# Substitutions in an antibody Fv designed against a muconolactone isomerase domain protein

The target was a muconolactone isomerase domain-containing protein from Pseudomonadota.

Target sequence: MKVFAIASPTASLTPQAIESHMPAEVHDTVRMYLSGKVDQFWFQEKAGPIFLMDVPSLEDAKATLDALPLVADGLMSYELRPVVPLMPLARLIPAK

Starting Fv, numbered sequentially along each chain: VH: EVQLVESGGGLVQPGGSLRLSCAASGFHLRNIKLHWVRQAPGKGLEWVGLIAPQSSLTIYDPKFQDRATISADNSKNTAYLQMNSLRAEDTAVYYCARLSVTSNGYWGQGTLVTVSS VL: DIQMTQSPSSLSASVGDRVTITCRASRDVRNNLNWYQQKPGKAPKVLIYYASHLREGVPSRFSGSGSGTDYTLTISSLQPEDFATYYCLQLEDVPFTFGQGTKVEIK

A model of the two together, with the target as the first chain:
């Protein structure tokens, strides 16, 4: 299934916490990407990553994200939005 | 239907080069990591490298790093493997594949490269 | 580099037998491990992904288990069509590495 994972920093996130976690966070993010759990990624200015995940379930998505250093230390959270392909645009064209 | 189709195999002389193509259909290569894997006759599977087109990232097994180049043309939905300075031990079936720890992994049929005088 | 040690390298078994194939990684691969079946002259096909998830269309006699460094593929009741070579692949860290393979022969 396809799931958007949308990051939001928590009140506990500080510049020092970012700096200390960033090596491990980047490493684990690249591993998620290369292993196939993340198909695409973007960065929200001042809010963190958005991942398009490809996972068996929402539980797998959450377990994968919970292992990231920033989430594990309560510094970041992710909102999960499962998605499907948009319906064909032909439905926007009147049959008349 | 999702497909990966390799082409460009054949007979090559030692010291020569190969350039293999992997044409994708049913999905966009930009959205995945595409891997090259080879198998010498009677031997096991050997990972060569990957390309991640979104980030322009290529990664190789170190034993191929100095003579292999993986590239992609997103407008043709096709990936390529170039290998130079070929030797007899490079004789193998070459596969392109989506390797993933998700339900969306799949392989091409392979293309045979024979390195022989 | 993560080394994958697959055992046994070959085995012979009878139809109906329970078959167990193991992969041992030199470091924790955190369930980032797939199992593949390859029949002669064919491309590999995925049986199990993420250590234990059965690919759609794969018979339920196949199962994957394990964690950390030790992973197991089990065929609960071997069938004649299961004659093949089986490979594990770790996708934890580059370079990605396969086990050396297990050839399963039916007596």
């Amino acid at each position: 299934m396809k799931v958007f994972a949308i990051a939001s920093p928590t009140a506990s996130l500080t510049p020092q916490a970012i700096e200390s976690h960033m090596p491990a966070e980047v490493h684990d993010t690249v591993r998620m990407y290369l292993s196939g759990k993340v198909d695409q990624f973007w960065f929200q200015e001042k809010a963190g990553p958005i991942f398009l995940m490809d996972v068996p379930s929402l539980e797998d998505a959450k377990a994968t994200l919970d292992a990231l250093p920033l989430v594990a230390d309560g510094l970041m959270s992710y909102e999960l939005r499962p998605v499907v392909p948009l319906m064909p645009l032909a439905r926007l064209i009147p049959a008349k | 239907e999702v497909q990966l189709v390799e082409s460009g195999g054949g007979l090559v002389q030692p010291g020569g080069s190969l350039r293999l193509s992997c044409a994708a259909s049913g999905f966009h290569l930009r959205n995945i990591k595409l891997h090259w894997v080879r198998q010498a006759p009677g031997k096991g599977l050997e990972w060569v490298g990957l390309i991640a087109p979104q980030s322009s990232l290529t990664i190789y097994d170190p034993k191929f790093q100095d003579r292999a180049t993986i590239s992609a043309d997103n407008s043709k939905n096709t990936a390529y493997l170039q290998m130079n300075s070929l030797r007899a031990e490079d004789t193998a079936v070459y596969y392109c594949a989506r390797l993933s720890v998700t339900s969306n992994g799949y392989w091409g049929q392979g293309t045979l490269v024979t390195v022989s005088s | 580099d993560i080394q994958m040690t697959q055992s046994p390298s070959s085995l012979s078994a009878s139809v109906g037998d329970r078959v167990t194939i193991t992969c041992r990684a030199s470091r924790d691969v955190r369930n980032n491990l797939n199992w593949y079946q390859q029949k002669p002259g064919k491309a590999p096909k995925v049986l199990i992904y993420y250590a234990s998830h059965l690919r759609e269309g794969v018979p339920s006699r196949f199962s994957g288990s394990g964690s950390g460094t030790d992973y197991t593929l089990t065929i609960s009741s071997l069938q004649p069509e299961d004659f093949a070579t089986y490979y594990c692949l770790q996708l934890e860290d580059v370079p990605f590495t396969f086990g050396q393979g297990t050839k399963v022969e039916i007596k």

All structures and binding outcomes described here were computational predictions, and none was measured.

## 1. VL R27K + D93S + F96I

In the starting design, VL Arg27 lay near the like charge of target Arg31, VL Asp93 formed a salt bridge with that arginine, and VL Phe96 packed against target Leu34. Introduced together, the substitutions were a large setback for predicted binding. No reliable complex emerged, so new contacts could not be assigned. Removing both a charge pair and an aromatic ring may have weakened the hold on this target helix.

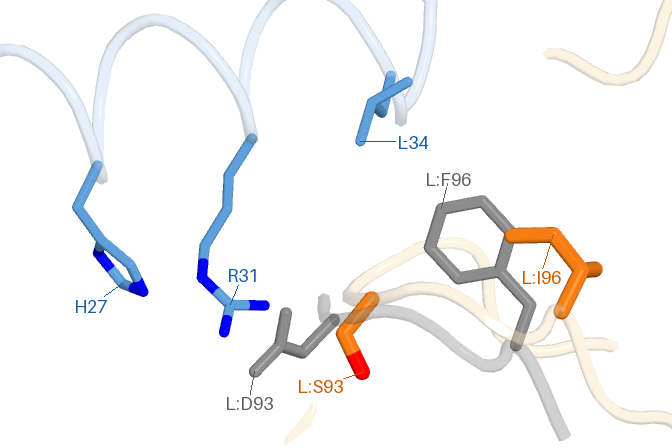
VL D93S and F96I near target His27, Arg31 and Leu34, with old side chains in gray, new ones in orange and target residues in blue. In every panel, a dashed line is a polar contact in that particular model; a bond that most other predictions lack is treated as absent in the text.

## 2. VH I59K

VH Ile59, in CDR-H2, packed against target Leu34. With lysine there, predicted binding went up, and this variant became the current lead. Lys59 only grazed Leu34, while VH Leu57 now packed against it. The hydrophobic contact had passed to a neighbor, an exchange that did not clearly explain the gain.

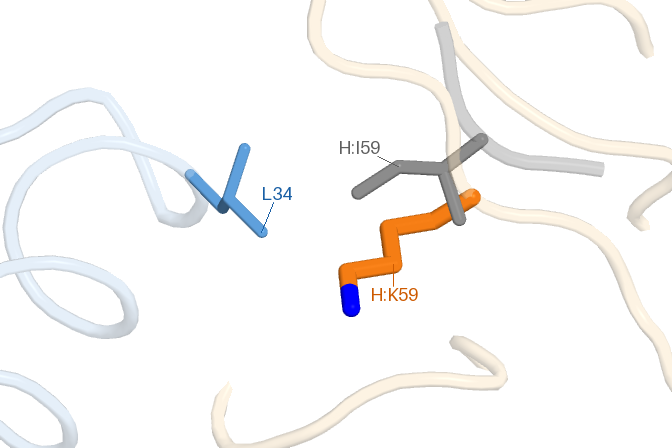
VH I59K beside target Leu34.

## 3. VH N31W + L50I and VL Y50F + F96L

VH Asn31 brushed target Asp39 and Gln40, VH Leu50 and VL Phe96 packed on target Leu34, and VL Tyr50 lay against target Lys37, Pro56 and Asp60. The variant was predicted to bind far more loosely than the current lead.

VH Trp31 packed on Gln40 and VH Ile50 kept Leu34, but VL Phe50 lost Lys37. VL Leu96 made no lasting contact, although VL Val94 reached Leu34. VH Val101 also lost its packing and backbone hydrogen bond with target Ser35. These scattered losses suggested a poorer overall fit, attributable to no single substitution.

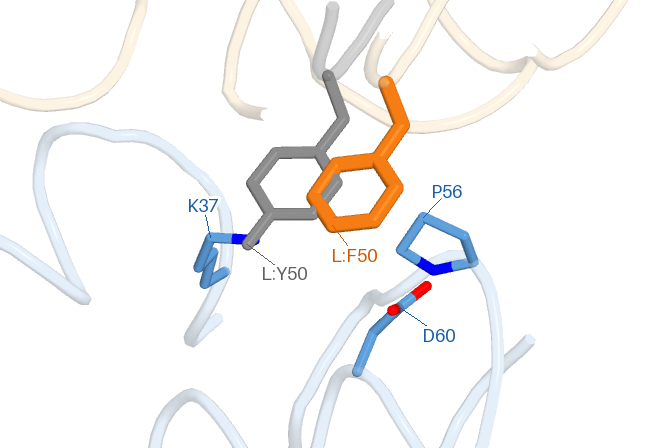
VL Y50F with target Lys37, Pro56 and Asp60.

## 4. VH K33R

VH Lys33, in CDR-H1, hydrogen-bonded to the backbone of target Tyr33 and Val38 and packed on target Tyr33 and Leu34. In this binder, K33R was a neutral change for predicted binding and was not kept. Arginine preserved those contacts and added a salt bridge to target Asp39, while VH Leu57 left Leu34. The changes may have offset each other, or the bridge may have been worth little.

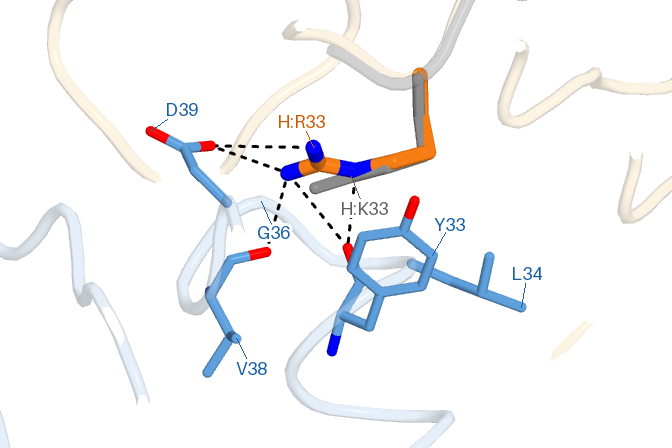
VH K33R with target Tyr33, Leu34, Gly36, Val38 and Asp39.

## 5. VH K59F + S100Y and VL E92D

VH Lys59 grazed target Leu34, VH Ser100 lightly touched target Ser35 and Gly36, and VL Glu92 formed a salt bridge with target Arg31. Predicted binding stayed flat, leaving the current lead in place.

VH Phe59 packed on Leu34 and VH Tyr100 on Gly36. VL Asp92 kept the bridge and added a backbone hydrogen bond to Arg31, while VL Asp93 gained contacts with target His27 and Arg31. However, VH Leu57 left Leu34 and VH Thr102 lost its hydrogen bond to target Asp54, so gains and losses may have balanced.

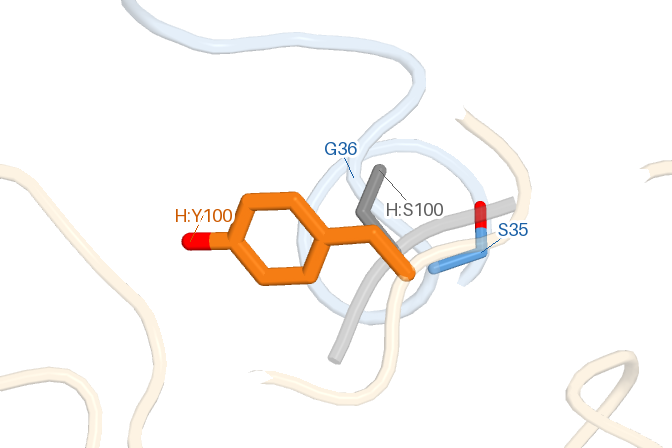
VH S100Y beside target Ser35 and Gly36.

## 6. VL Y49F + L91N + V94G

VL Tyr49, a framework residue, packed on target Pro56. In CDR-L3, VL Leu91 packed on target Ser35 and VL Val94 skimmed target Leu34. The modelled complex was looser than the current lead, and the variant was dropped.

VL Asn91 hydrogen-bonded to the Ser35 backbone and VL Asp93 packed on target Arg31, but VL Phe49 and Gly94 made no stable contacts. VH Val101 again lost Ser35, and VH Asn104 lost its hydrogen bond to target Asp54. Changes in VL had apparently unsettled the adjacent CDR-H3.

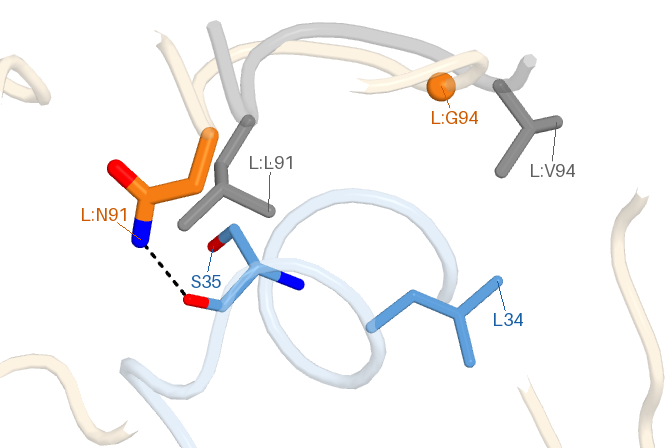
VL L91N and V94G near target Leu34 and Ser35.

## 7. VH L57I + S100T + N104E and VL R30S

VH Leu57 packed on target Leu34, VH Ser100 brushed target Ser35 and Gly36, and VH Asn104 hydrogen-bonded to target Asp54. VL Arg30 sat near the like charge of target Arg31. Together, the substitutions were a setback for predicted binding and were discarded.

VH Ile57 shifted to target Tyr33, leaving Leu34 to VH Lys59. VH Thr100, VH Glu104 and VL Ser30 made only marginal contacts. The hydrogen bond from VH Thr102 to Asp54 disappeared, as did the salt bridge from VL Asp93 to Arg31. These losses may have outweighed any relief of charge repulsion.

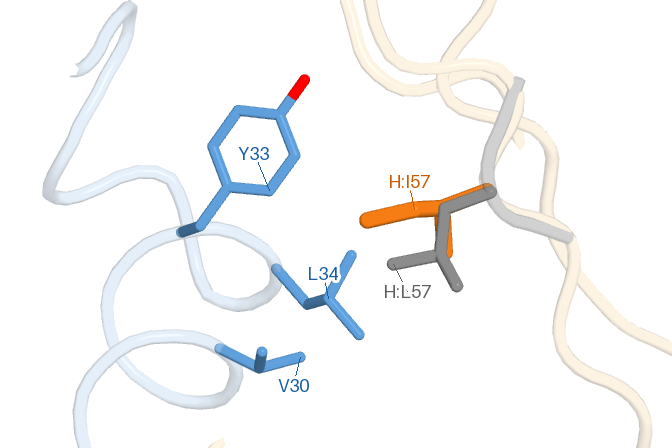
VH L57I with target Val30, Tyr33 and Leu34.

## 8. VL Y50K + E92W + F96L

VL Tyr50 lay across target Lys37, Pro56 and Asp60, VL Glu92 paired with target Arg31, and VL Phe96 packed on target Leu34. Predicted binding fell sharply, and the variant was set aside. Its placement on the target was too uncertain to interpret. A lysine near Lys37 could have been repelled, and position 96 had again lost its ring, but neither explanation was tested alone.

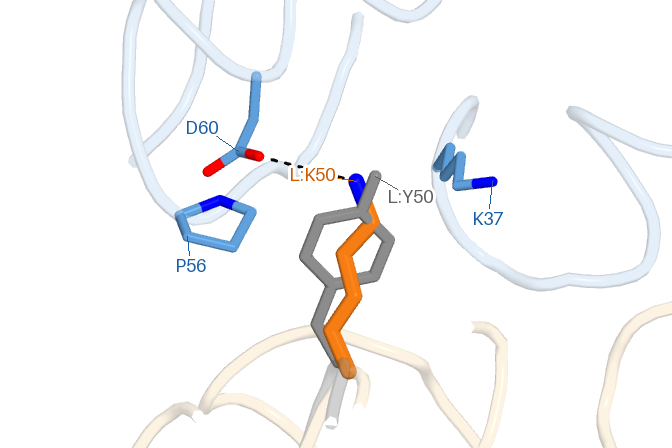
VL Y50K with target Lys37, Pro56 and Asp60.

## 9. VH N104F and VL N32S + Y50R + E92Q

VH Asn104 hydrogen-bonded to target Asp54 and VL Asn32 to target Lys37. VL Tyr50 covered target Lys37, Pro56 and Asp60, and VL Glu92 bridged to target Arg31. This variant was expected to bind more loosely than the current lead.

VL Ser32 kept its hydrogen bond, but VH Phe104 found no partner and VL Gln92 merely packed on Arg31. VL Arg50 formed a salt bridge with Asp60 at the price of lying near the positive Lys37. VH Lys59 and Thr102 gained packing on target Leu34 and Val55, respectively, while VH Val101 lost target Ser35. The new bridge apparently could not offset the repulsion and lost polar contacts.

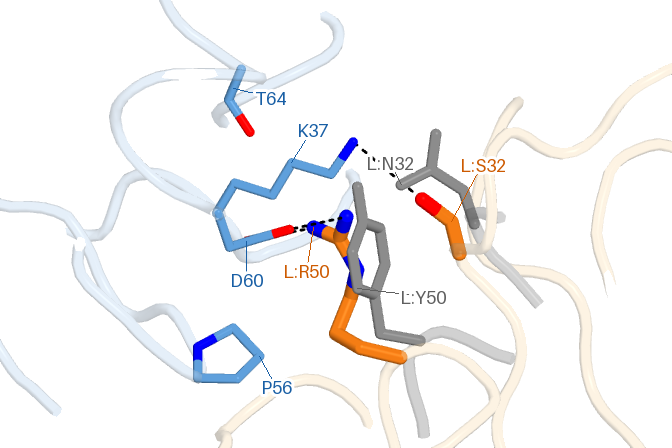
VL Y50R and N32S with target Lys37, Pro56, Asp60 and Thr64.

## 10. VH L57Y + T102L + N104L and VL V94I

VH Leu57 packed on target Leu34, which VL Val94 only brushed. In CDR-H3, VH Thr102 and Asn104 both hydrogen-bonded to target Asp54. The combination was a large setback for predicted binding, and the current lead stood. No dependable binding geometry was obtained. Leucine side chains cannot form hydrogen bonds, so crowding the Asp54 carboxylate with them was one plausible cause.

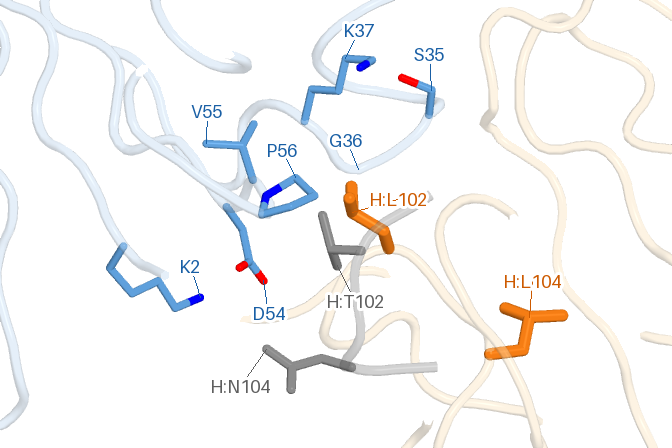
VH T102L and N104L with target Lys2, Ser35, Gly36, Lys37, Asp54, Val55 and Pro56.

## 11. VH S55L and VL N32D + H53N

VH Ser55, in CDR-H2, scarcely reached target Tyr33. VL Asn32 hydrogen-bonded to target Lys37, and VL His53 packed on target Pro56. Predicted binding rose, and all three substitutions entered the current lead.

VH Leu55 packed against target Val30, Tyr33 and Phe41, a hydrophobic patch spanning a helix and a strand. VL Asp32 formed a salt bridge with Lys37, and VL Asn53 kept Pro56. VH Ala52 left Tyr33, while VH Gln54 gained hydrogen bonds to Tyr33 and the target Asp39 backbone. Both the covered patch and the charge pair were plausible contributors.

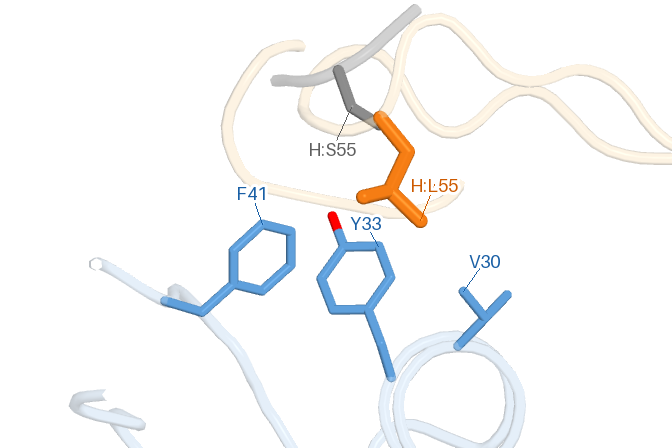
VH S55L with target Val30, Tyr33 and Phe41.

## 12. VH L50V

VH Leu50 packed on target Leu34. The valine variant was predicted to be about as tight as the current lead and was not adopted. The shorter side chain hardly reached Leu34, and VL Leu91 lost a backbone hydrogen bond to target Ser35. Other residues around Leu34 probably made full contact from this position dispensable.

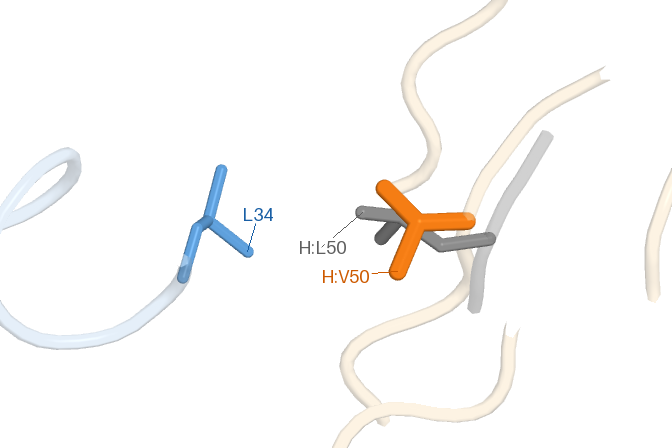
VH L50V beside target Leu34.

## 13. VH S100T + T102N and VL E92W + F96W

VH Ser100 grazed target Ser35 and Gly36, and VH Thr102 packed on and hydrogen-bonded to target Asp54. VL Glu92 paired with target Arg31, and VL Phe96 packed on target Leu34. The set was an improvement for predicted binding, and the variant became the current lead.

VH Thr100 hydrogen-bonded to the Ser35 backbone, and VH Asn102 to the Gly36 backbone while still packing on Asp54. VL Trp92 traded the salt bridge for packing and a backbone hydrogen bond with Arg31, and VL Trp96 covered both Leu34 and Ser35. VH Gln54 lost its recently gained hydrogen bonds, and VH Lys33 its bond to target Val38.

A closer fit around the end of the target helix probably outweighed those losses. S100T and E92W had each appeared in a weaker variant, so their effects could not be judged apart from the accompanying substitutions.

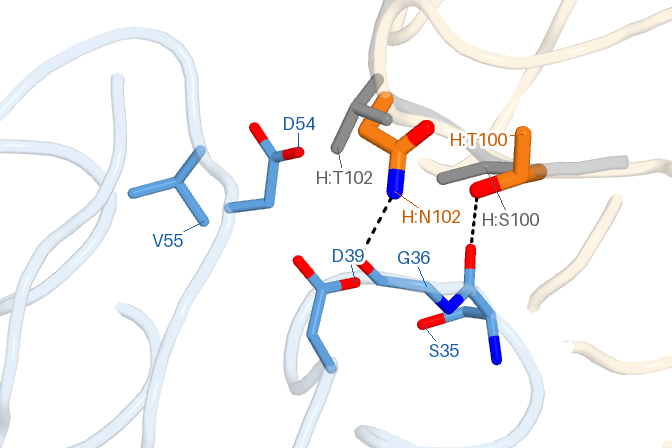
VH T102N and S100T with target Ser35, Gly36, Asp39, Asp54 and Val55.

## 14. VH L55S

VH Leu55 packed on target Val30, Tyr33 and Phe41. With serine restored, predicted binding went down, so leucine was retained. Ser55 only skimmed Tyr33, and renewed packing by VH Ala52 on that ring did not compensate. This single reversion showed that Leu55 contributed in its own right, probably by burying the hydrophobic patch.

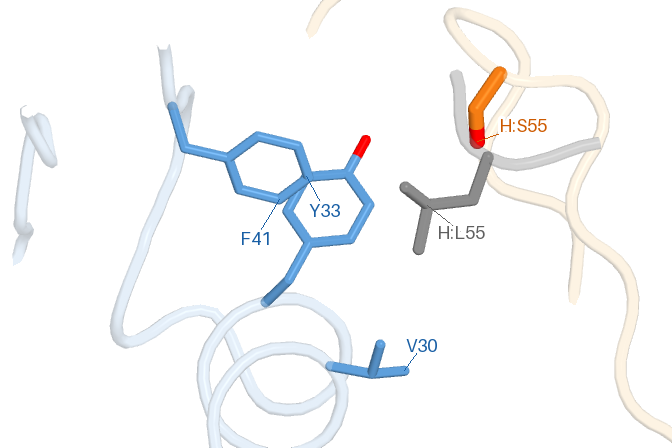
VH L55S with target Val30, Tyr33 and Phe41.

## 15. VH K33R

In the current lead, VH Lys33 hydrogen-bonded to the target Tyr33 backbone and packed on target Tyr33 and Leu34. The arginine variant was computed to be essentially indistinguishable, and lysine stayed. Arg33 kept these contacts and again bridged to target Asp39, while VH Leu55 lost target Val30. As in variant 4, the extra bridge came with lost packing and no net benefit.

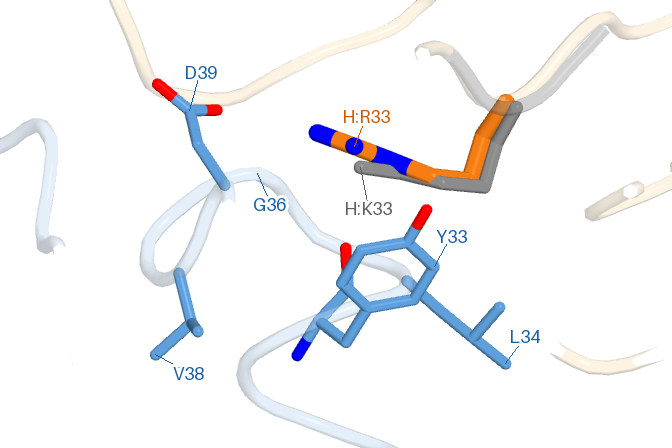
VH K33R near target Tyr33, Leu34, Gly36, Val38 and Asp39.

## 16. VH K33E + L55H + N102T and VL Y50L

VH Lys33 held target Tyr33 and Leu34, and VH Leu55 covered target Val30, Tyr33 and Phe41. VH Asn102 contacted target Gly36 and Asp54, and VL Tyr50 spanned target Lys37, Pro56 and Asp60. These substitutions were a large setback for predicted binding, and none was kept.

VH Glu33 and His55 both hydrogen-bonded to Tyr33 but lost Leu34 and Val30, respectively. VH Thr102 packed on Gly36 and Asp54 without the backbone hydrogen bond, and VL Leu50 retained only Pro56. Thinner packing was a likely cause, perhaps compounded by a negative charge near target Asp39.

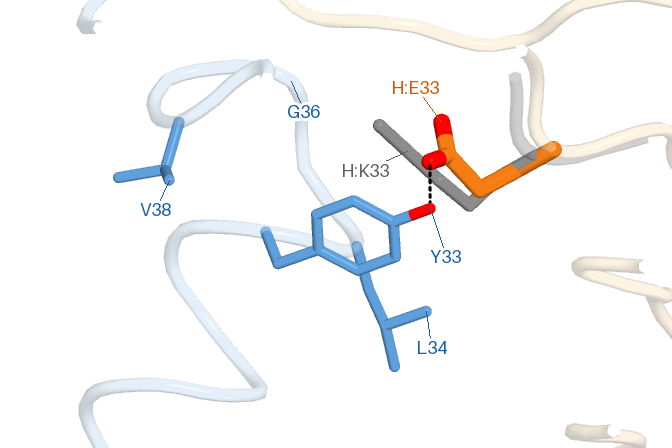
VH K33E with target Tyr33, Leu34, Gly36 and Val38.

## 17. VH R30Y + K33R + S56G

VH Arg30 and Ser56 had no persistent target contacts, whereas VH Lys33 engaged target Tyr33 and Leu34. Predicted binding was flat, and the current lead was unchanged. VH Tyr30 just reached Tyr33, VH Gly56 remained uninvolved, and VH Arg33 kept the lysine's contacts while adding the bridge to target Asp39. No packing was lost elsewhere this time, suggesting that the bridge itself offered little.

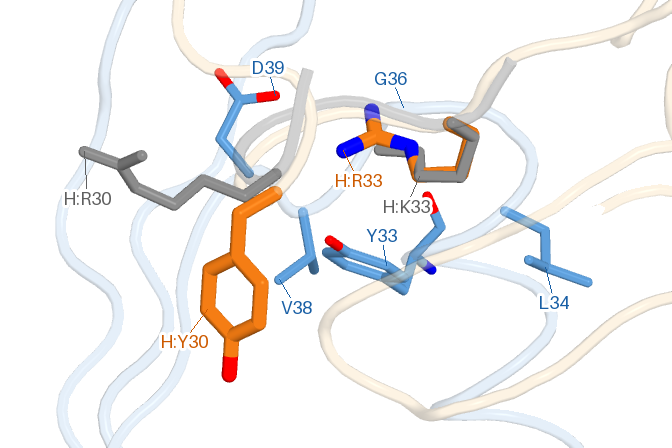
VH K33R and R30Y with target Tyr33, Leu34, Gly36, Val38 and Asp39.

## 18. VH N104E

VH Asn104 hydrogen-bonded to target Asp54. The glutamate variant was predicted to bind about as tightly as the current lead and was not adopted. Glu104 barely met Asp54, which may have limited repulsion between the carboxylates. The hydrogen bond therefore appeared dispensable in this background.

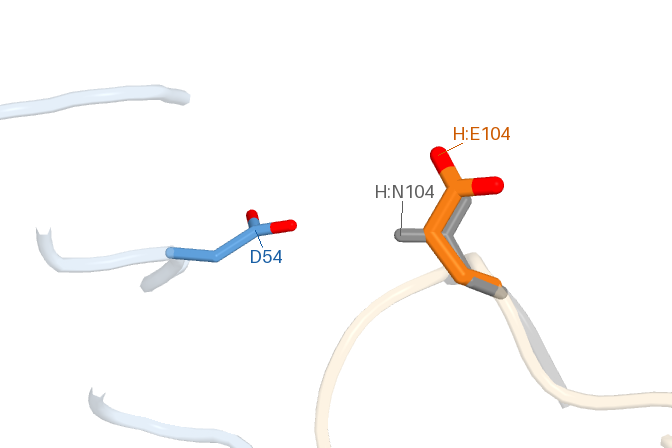
VH N104E beside target Asp54.

## The final design

Variant 13 was the best overall, with a confidently modelled interface and far better predicted binding than the starting design. It carried VH S55L + I59K + S100T + T102N and VL N32D + H53N + E92W + F96W.

Final Fv: VH: EVQLVESGGGLVQPGGSLRLSCAASGFHLRNIKLHWVRQAPGKGLEWVGLIAPQLSLTKYDPKFQDRATISADNSKNTAYLQMNSLRAEDTAVYYCARLTVNSNGYWGQGTLVTVSS VL: DIQMTQSPSSLSASVGDRVTITCRASRDVRNDLNWYQQKPGKAPKVLIYYASNLREGVPSRFSGSGSGTDYTLTISSLQPEDFATYYCLQLWDVPWTFGQGTKVEIK

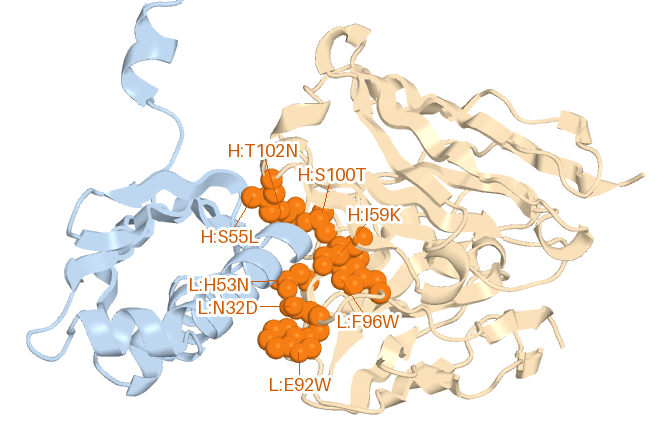
The whole final complex, with the target in pale blue, the binder in pale orange and side chains that differ from the start as orange spheres.

## What the predictions favored against this target

The interface centered on the target helix from Val30 to Ser35 and the loop after it. The predictions favored a hydrophobic side chain at VH 55 over target Val30, Tyr33 and Phe41, the preference best supported by a single substitution. Target Leu34 was covered by VH Leu57, VL Trp96 and a long basic residue at VH 33, where lysine and arginine served equally.

In CDR-H3, VH Thr100, Val101 and Asn102 hydrogen-bonded to the backbone of target Ser35 and Gly36, and every variant seen to lose the Val101 bond fared worse. The target's positive charges were met by acids, Lys37 by VL Asp32 and Arg31 by VL Asp93, with flat rings from VL Tyr50 and Trp92 packed alongside.

The predictions disfavored serine at VH 55. On the weaker evidence of combined substitutions, they also disfavored aliphatic residues at VL 96, replacement of VL Tyr50, an acid at VH 33 and hydrophobic residues facing target Asp54. Shortening VH Leu50, giving up the VH Asn104 hydrogen bond or adding a salt bridge to target Asp39 made little predicted difference.